The target is a HEPN domain-containing protein from Marinomonas.

Target sequence: MSSLNPASITNQRLDSARRLINEIKLSDGDWFTKGHEPTVTFLLQSAFNGLLQEVKIAYGLKSDVTLDQLILDASKNGLSVPVLKELELLNADDNSWFRQLQLSFNAYFECRPNPVSTSTHDAQMIGTSGNDLGGSVKSYLDALVELVLRFREESSEY

Starting minibinder sequence: MSVEEYSLLVGLALIEEAIAEIEAKEKPSPEDLKYYGKLVALRRWVKAGIEEERREERARRRR

The two are predicted to dock like this:
């Protein structure tokens, strides 16, 4: 019997991110020290990798599962893959939700090489994240979900 | 178990898997090693968050 298919794995990662975002909205701000927001950004990046695996399977691509390699492989085979074209544009736009998600993920590590030993009242990081109340990560989730659903609709039409 | 703890545990399992993939490489790239360092830091952070959530859940149940 086959294991979970890539779409089910992507769905699990998105659902877990959604559940944590809902908890962010309900909390009074100390959740950041529990790793919720960094975990959400990792889950969203992991779901994005799940989308890339779905794209590879749907279009029969052979390369490593990275955005750049899948774009090159589609180009070499003369395939028009709308989701990859859209992701290429998003990756080129510094203000896109896709680039902002990647920058957010890195920010959690570039300031704190040892986050477990960090004081729970580090006001600079907490203040920035707490002011948003999960709004930025919610917008990333919504954009990724919309992209995944649109891709699945496109690929099922073939 | 709370919804928060469950979702953090899902994240932790994925982090551990990504760490294991890099550790299995004979010749990891410089990019692999940078990513590895971030994953190790994230793993510590998520583990601390899970333990804090467990302490808070136990406190809520005793009240």
């Amino acid at each position: 019997m086959s294991s979970l298919n890539p779409a089910s794995i992507t769905n699990q990662r998105l659902d877990s991110a959604r559940r944590l975002i809902n908890e962010i909205k309900l909390s009074d701000g100390d959740w950041f020290t529990k790793g919720h927001e960094p975990t959400v950004t990792f889950l969203l990046q992991s779901a994005f990798n799940g989308l890339l695996q779905e794209v590879k399977i749907a279009y029969g691509l052979k390369s490593d599962v990275t955005l750049d390699q899948l774009i090159l492989d589609a180009s070499k085979n003369g395939l028009s893959v709308p989701v990859l074209k859209e992701l290429e544009l998003l990756n080129a736009d510094d203000n896109s939700w896709f680039r902002q998600l990647q920058l957010s993920f890195n920010a959690y590590f570039e300031c704190r090489p040892n986050p477990v030993s960090t004081s729970t009242h580090d006001a600079q990081m907490i203040g920035t994240s707490g002011n948003d109340l999960g709004g930025s990560v919610k917008s990333y989730l919504d954009a990724l979900v919309e992209l995944v659903l649109r891709f699945r609709e496109e690929s099922s039409e073939y | 178990m709370s919804v928060e703890e469950y979702s953090l545990l899902v994240g932790l399992a994925l982090i551990e898997e990504a760490i294991a993939e890099i550790e299995a490489k004979e010749k990891p790239s410089p990019e692999d090693l940078k990513y590895y360092g971030k994953l190790v830091a994230l793993r510590r952070w998520v583990k601390a968050g899970i333990e804090e959530e467990r302490r808070e859940e136990r406190a809520r149940r005793r009240r």

All structures and effects on binding described here are computed, and none has been tested by experiment.

## Trial 1: I15→L and E52→K

With the binder mutations I15→L in helix 1 and E52→K in helix 2, predicted binding is much stronger. L15 keeps isoleucine's contact with target F42, while K52 rests against target F32, where the glutamate only grazed target K34. The binder shifts, gaining contacts with target Q12 and T39 but losing its salt bridges to K34. Neither mutation can be credited alone, and both enter the incumbent, the best design so far and the basis of the next trial.

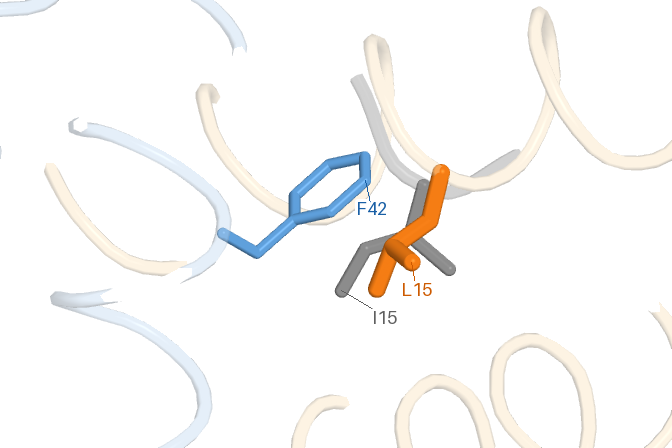
I15→L beside target F42, with the old side chain in gray, the new one in orange and the target in blue. The close-ups each come from a single predicted structure, whose polar contacts are dashed; only those that persist from model to model count as bonds in the text.

## Trial 2: L15→I and A48→S

Pairing the reversion L15→I with A48→S is strongly disfavored by the calculation. In the incumbent, L15 meets target F42 and A48 skims target F32; the variant cannot be placed reliably. Since the starting design accommodates I15, the serine or the combination may be responsible. Neither mutation is kept.

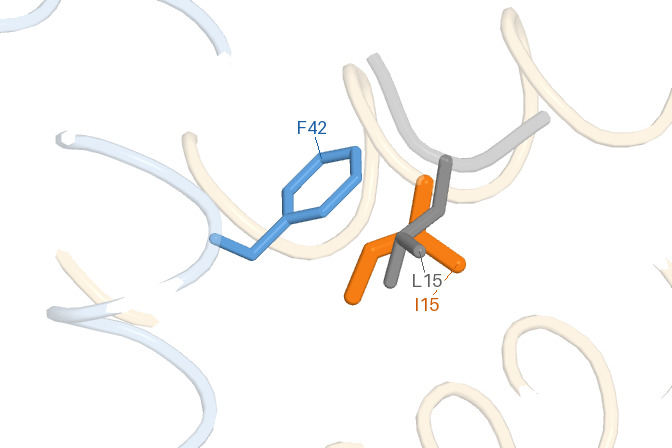
L15→I next to target F42.

## Trial 3: G49→D

G49→D, in helix 2, sharply decreases predicted affinity. The glycine lies just within reach of target F32, and with aspartate no dependable binding mode emerges. There may be little room for a side chain here, and the incumbent stands.

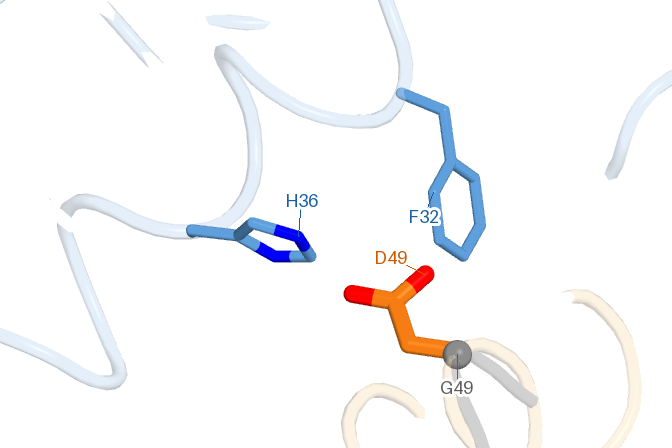
G49→D superimposed on the earlier pose, with target F32 and H36.

## Trial 4: W45→L

The W45→L variant is predicted to bind worse. The helix 2 tryptophan lies against target W31, F32 and G35 and hydrogen-bonds to the G35 backbone, whereas leucine merely brushes target P38. Losing both the broad ring and its hydrogen-bond donor plausibly explains the decline, and W45 stays.

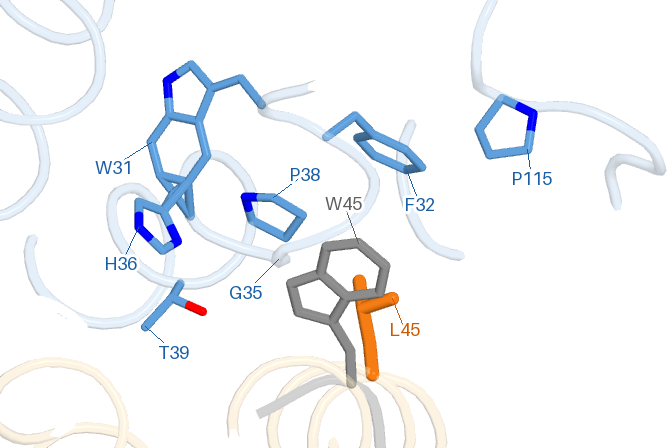
W45→L among target residues including W31, F32, G35 and P38.

## Trial 5: L39→E and V46→L

Together, L39→E and V46→L have a large negative predicted effect and are discarded. These helix 2 residues contact target F42 and T39, respectively, in the incumbent, but the variant's placement is uncertain. Burying a carboxylate against phenylalanine is a likely cost, although the bulkier leucine could also contribute.

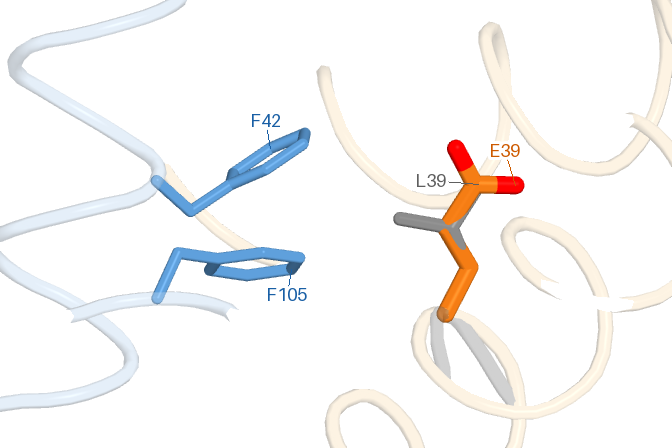
L39→E overlaid on the earlier pose, with target F42 and F105.

## Trial 6: L42→N

Predicted binding is far weaker after L42→N. From helix 2, the leucine nestles among target P38, T39, F42 and F109; asparagine yields no trustworthy model of the complex. A polar amide probably gives up water here without finding adequate partners. The incumbent is unchanged.

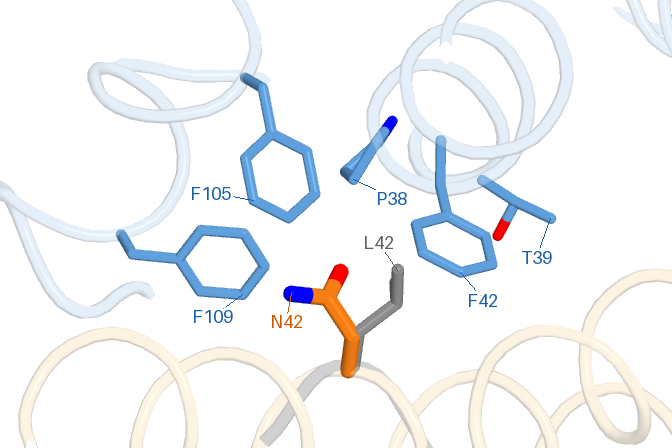
L42→N placed on the earlier pose, with target P38, T39, F42, F105 and F109.

## Trial 7: G49→M

G49→M is heavily disfavored by the calculation. Glycine's glancing contact with target F32 gives way to a poorly defined complex, so glycine remains. That a nonpolar residue fares like aspartate points to size, more than charge, as the difficulty.

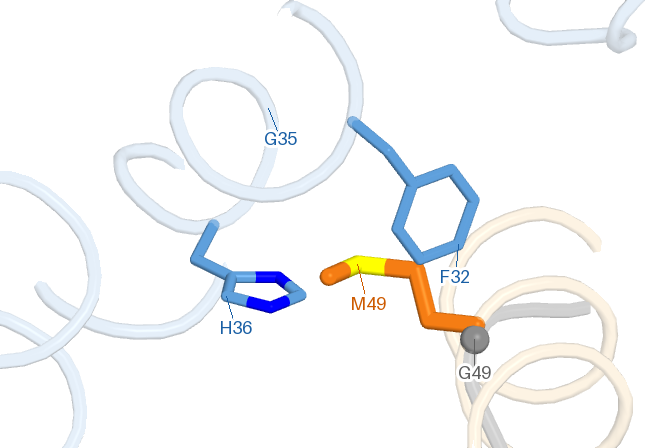
G49→M mapped onto the earlier pose, with target F32, G35 and H36.

## Trial 8: S7→R

With S7→R in helix 1, predicted affinity decreases greatly. Serine sits against target S16 and L20, while arginine reaches target E23 and the like-charged R19. The binder shifts, gaining contacts with target F42 and L43 but losing others, including its hydrogen bond to target Q12. The longer side chain seems to prevent a close fit, perhaps aggravated by repulsion, and is not retained.

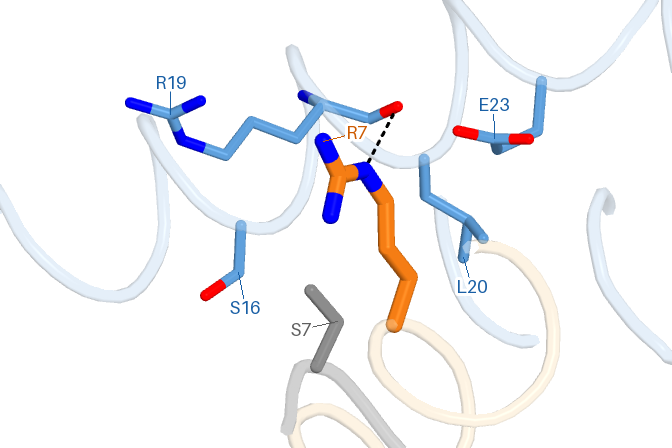
S7→R with target S16, R19, L20 and E23.

## Trial 9: L15→H

The L15→H variant is predicted to bind much worse. Leucine leans on target F42, but histidine leaves the binder without a credible orientation. The more polar imidazole presumably suits this hydrophobic contact poorly, and L15 is kept.

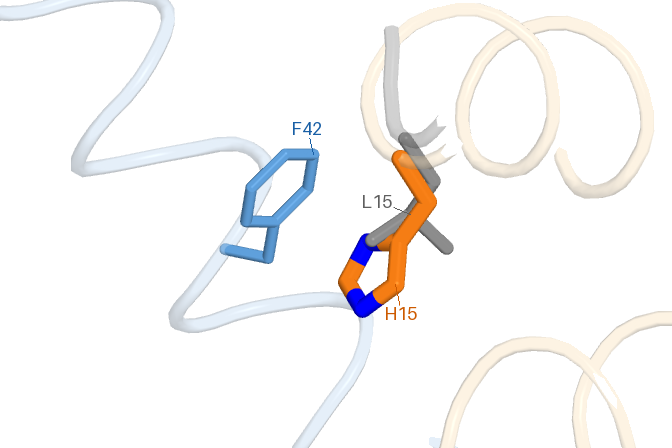
L15→H set on the earlier pose beside target F42.

## Trial 10: L42→I

Predicted affinity increases with L42→I, which joins the incumbent. Isoleucine preserves the contacts with target P38 and F42 and exchanges T39 and F109 for F105 and Y108. As the pose adjusts, binder S7 hydrogen-bonds to target E23, binder E4 moves away from that like charge, and binder A18 reaches target F42. The branched side chain may seat the helices better while keeping this position nonpolar.

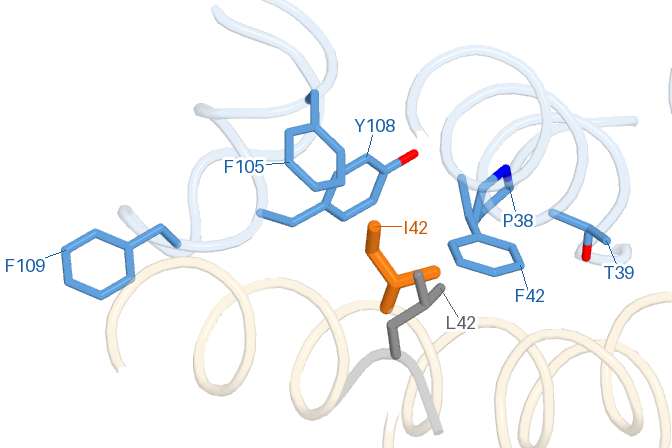
L42→I amid target P38, T39, F42, F105, Y108 and F109.

## Trial 11: G49→Y

The predicted effect of G49→Y is strongly negative. Tyrosine presses against target T33, K34 and G35, which glycine only skirts. Binder L8 gains target T39, but binder V46 loses it and binder E4 loses target H36. The ring may disturb neighboring packing, consistent with limited space, and the incumbent holds.

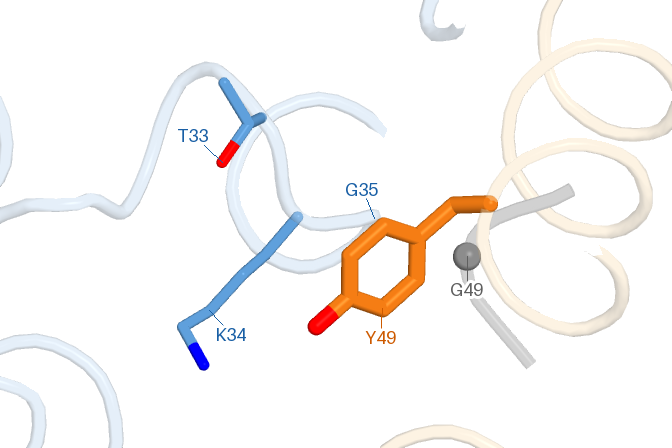
G49→Y alongside target T33, K34 and G35.

## Trial 12: L8→N and G49→T

Combining L8→N with G49→T makes predicted binding far weaker. In the incumbent, L8 of helix 1 contacts target L20, G35 and H36, and G49 lies near target T33 to G35; the variant has no reliable placement. Lost hydrophobic packing and crowding are both plausible causes, and both mutations are dropped.

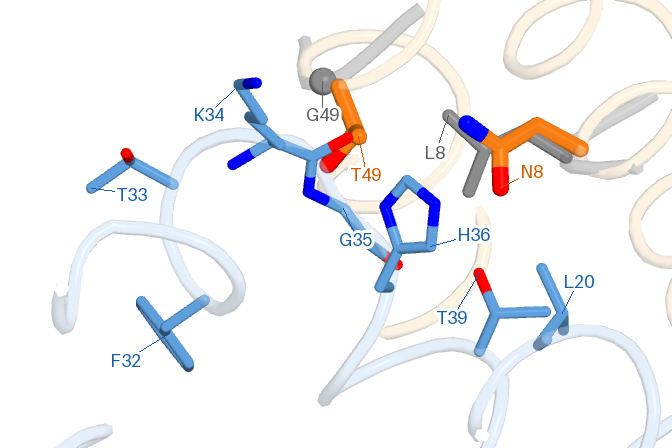
L8→N and G49→T on the earlier pose, with target L20, F32 to H36, and T39.

## Trial 13: Y35→L and G49→N

The helix 2 pair Y35→L and G49→N is predicted to bind far worse and is set aside. Y35 ordinarily rests on target F105, but the variant's contacts are too uncertain to interpret. Given the other substitutions of G49, asparagine alone could account for this, leaving the importance of Y35 unresolved.

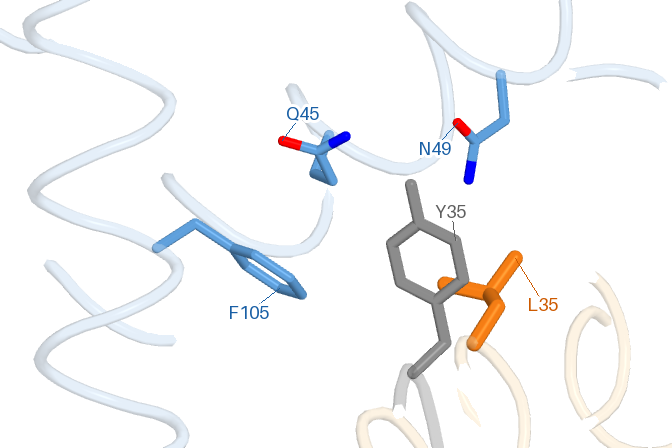
Y35→L with target Q45, N49 and F105.

## Trial 14: V3→T

V3→T, near the start of helix 1, is favored by the calculation and carried forward. Valine and threonine both make only marginal contact with target E23, so the contacts do not explain the gain.

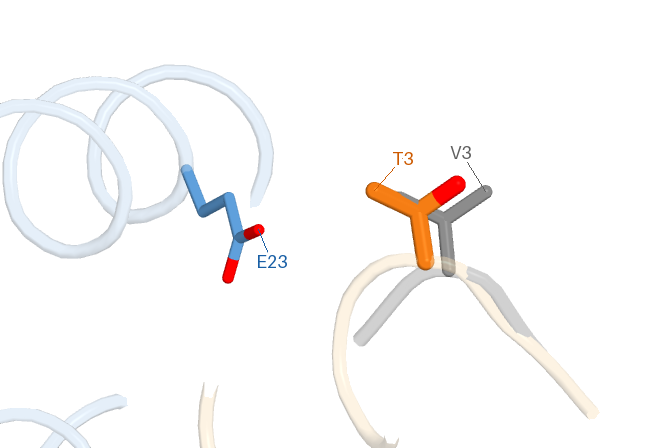
V3→T near target E23.

## Trial 15: S7→Y

After S7→Y, predicted binding is weaker. Serine touches target L20 and hydrogen-bonds to E23; tyrosine instead lies along target R19 and E23 and hydrogen-bonds to R19. Like arginine, it forfeits the L20 contact, suggesting that a small residue fits better. S7 remains.

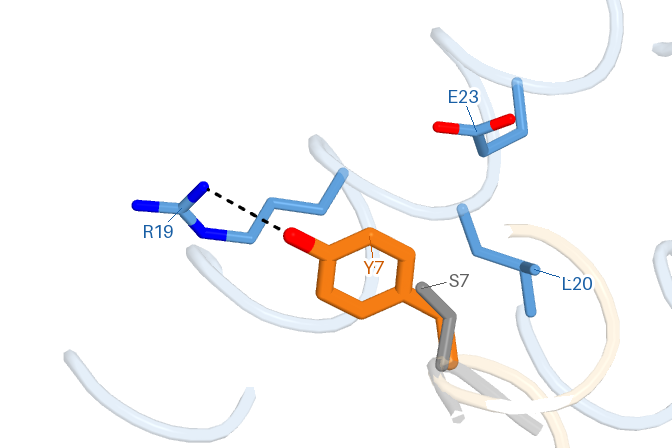
S7→Y with target R19, L20 and E23.

## Trial 16: A18→D

A18→D, in helix 1, has a positive predicted effect and is adopted. Aspartate retains alanine's contact with target F42 and adds a salt bridge to target R13 and a hydrogen bond to target S46. These polar partners at the edge of the hydrophobic patch probably outweigh the lost contact between binder V46 and target P38.

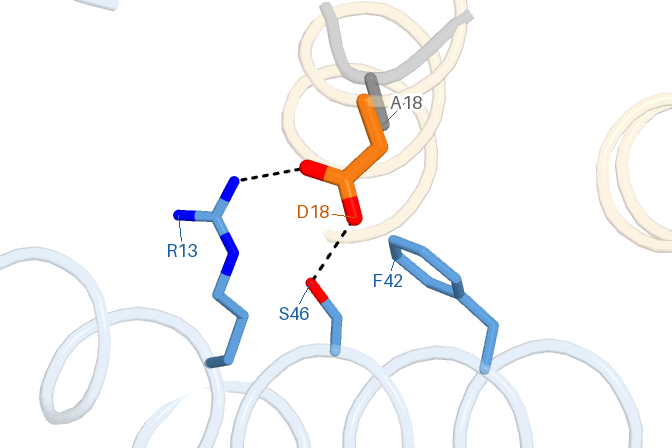
A18→D with target R13, F42 and S46.

## The resulting design

The best design overall carries V3→T, I15→L, A18→D, L42→I and E52→K, and its predicted binding is much stronger than that of the starting design.

Final sequence: MSTEEYSLLVGLALLEEDIAEIEAKEKPSPEDLKYYGKLVAIRRWVKAGIEKERREERARRRR

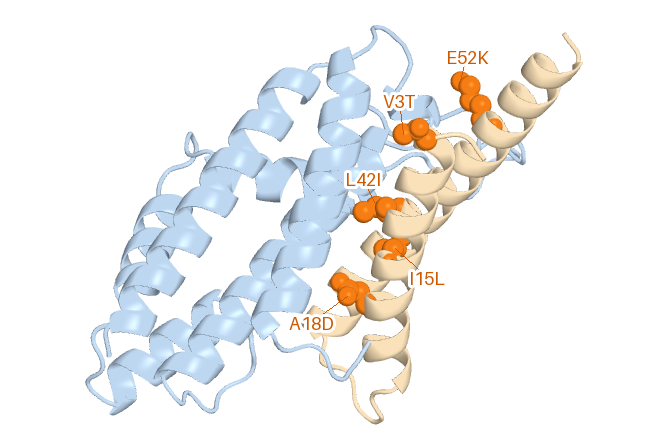
The final complex, with the target in pale blue, the binder in pale orange and the mutated side chains as orange spheres.

## What the target asks of a binder

The predictions favor nonpolar side chains around target F42, supplied by binder L15, L39 and I42. Isoleucine is preferred to leucine at position 42, and the polar replacements tried singly at 15 and 42 are strongly disfavored. Tryptophan is preferred to leucine at binder position 45, near target P38. Binder L8 covers target L20 and H36, and binder Y35 and K38 meet target F105, although no trial isolates their contributions or that of L39.

Polar groups appear to suit the rim where they find partners: binder E17 and D18 with target R13, S7 with target E23, and K52 with target D30 and T33. Elsewhere, the calculations favor staying small, with serine rather than a bulky residue at binder position 7 and glycine at 49, where every variant carrying a side chain is predicted to bind far worse.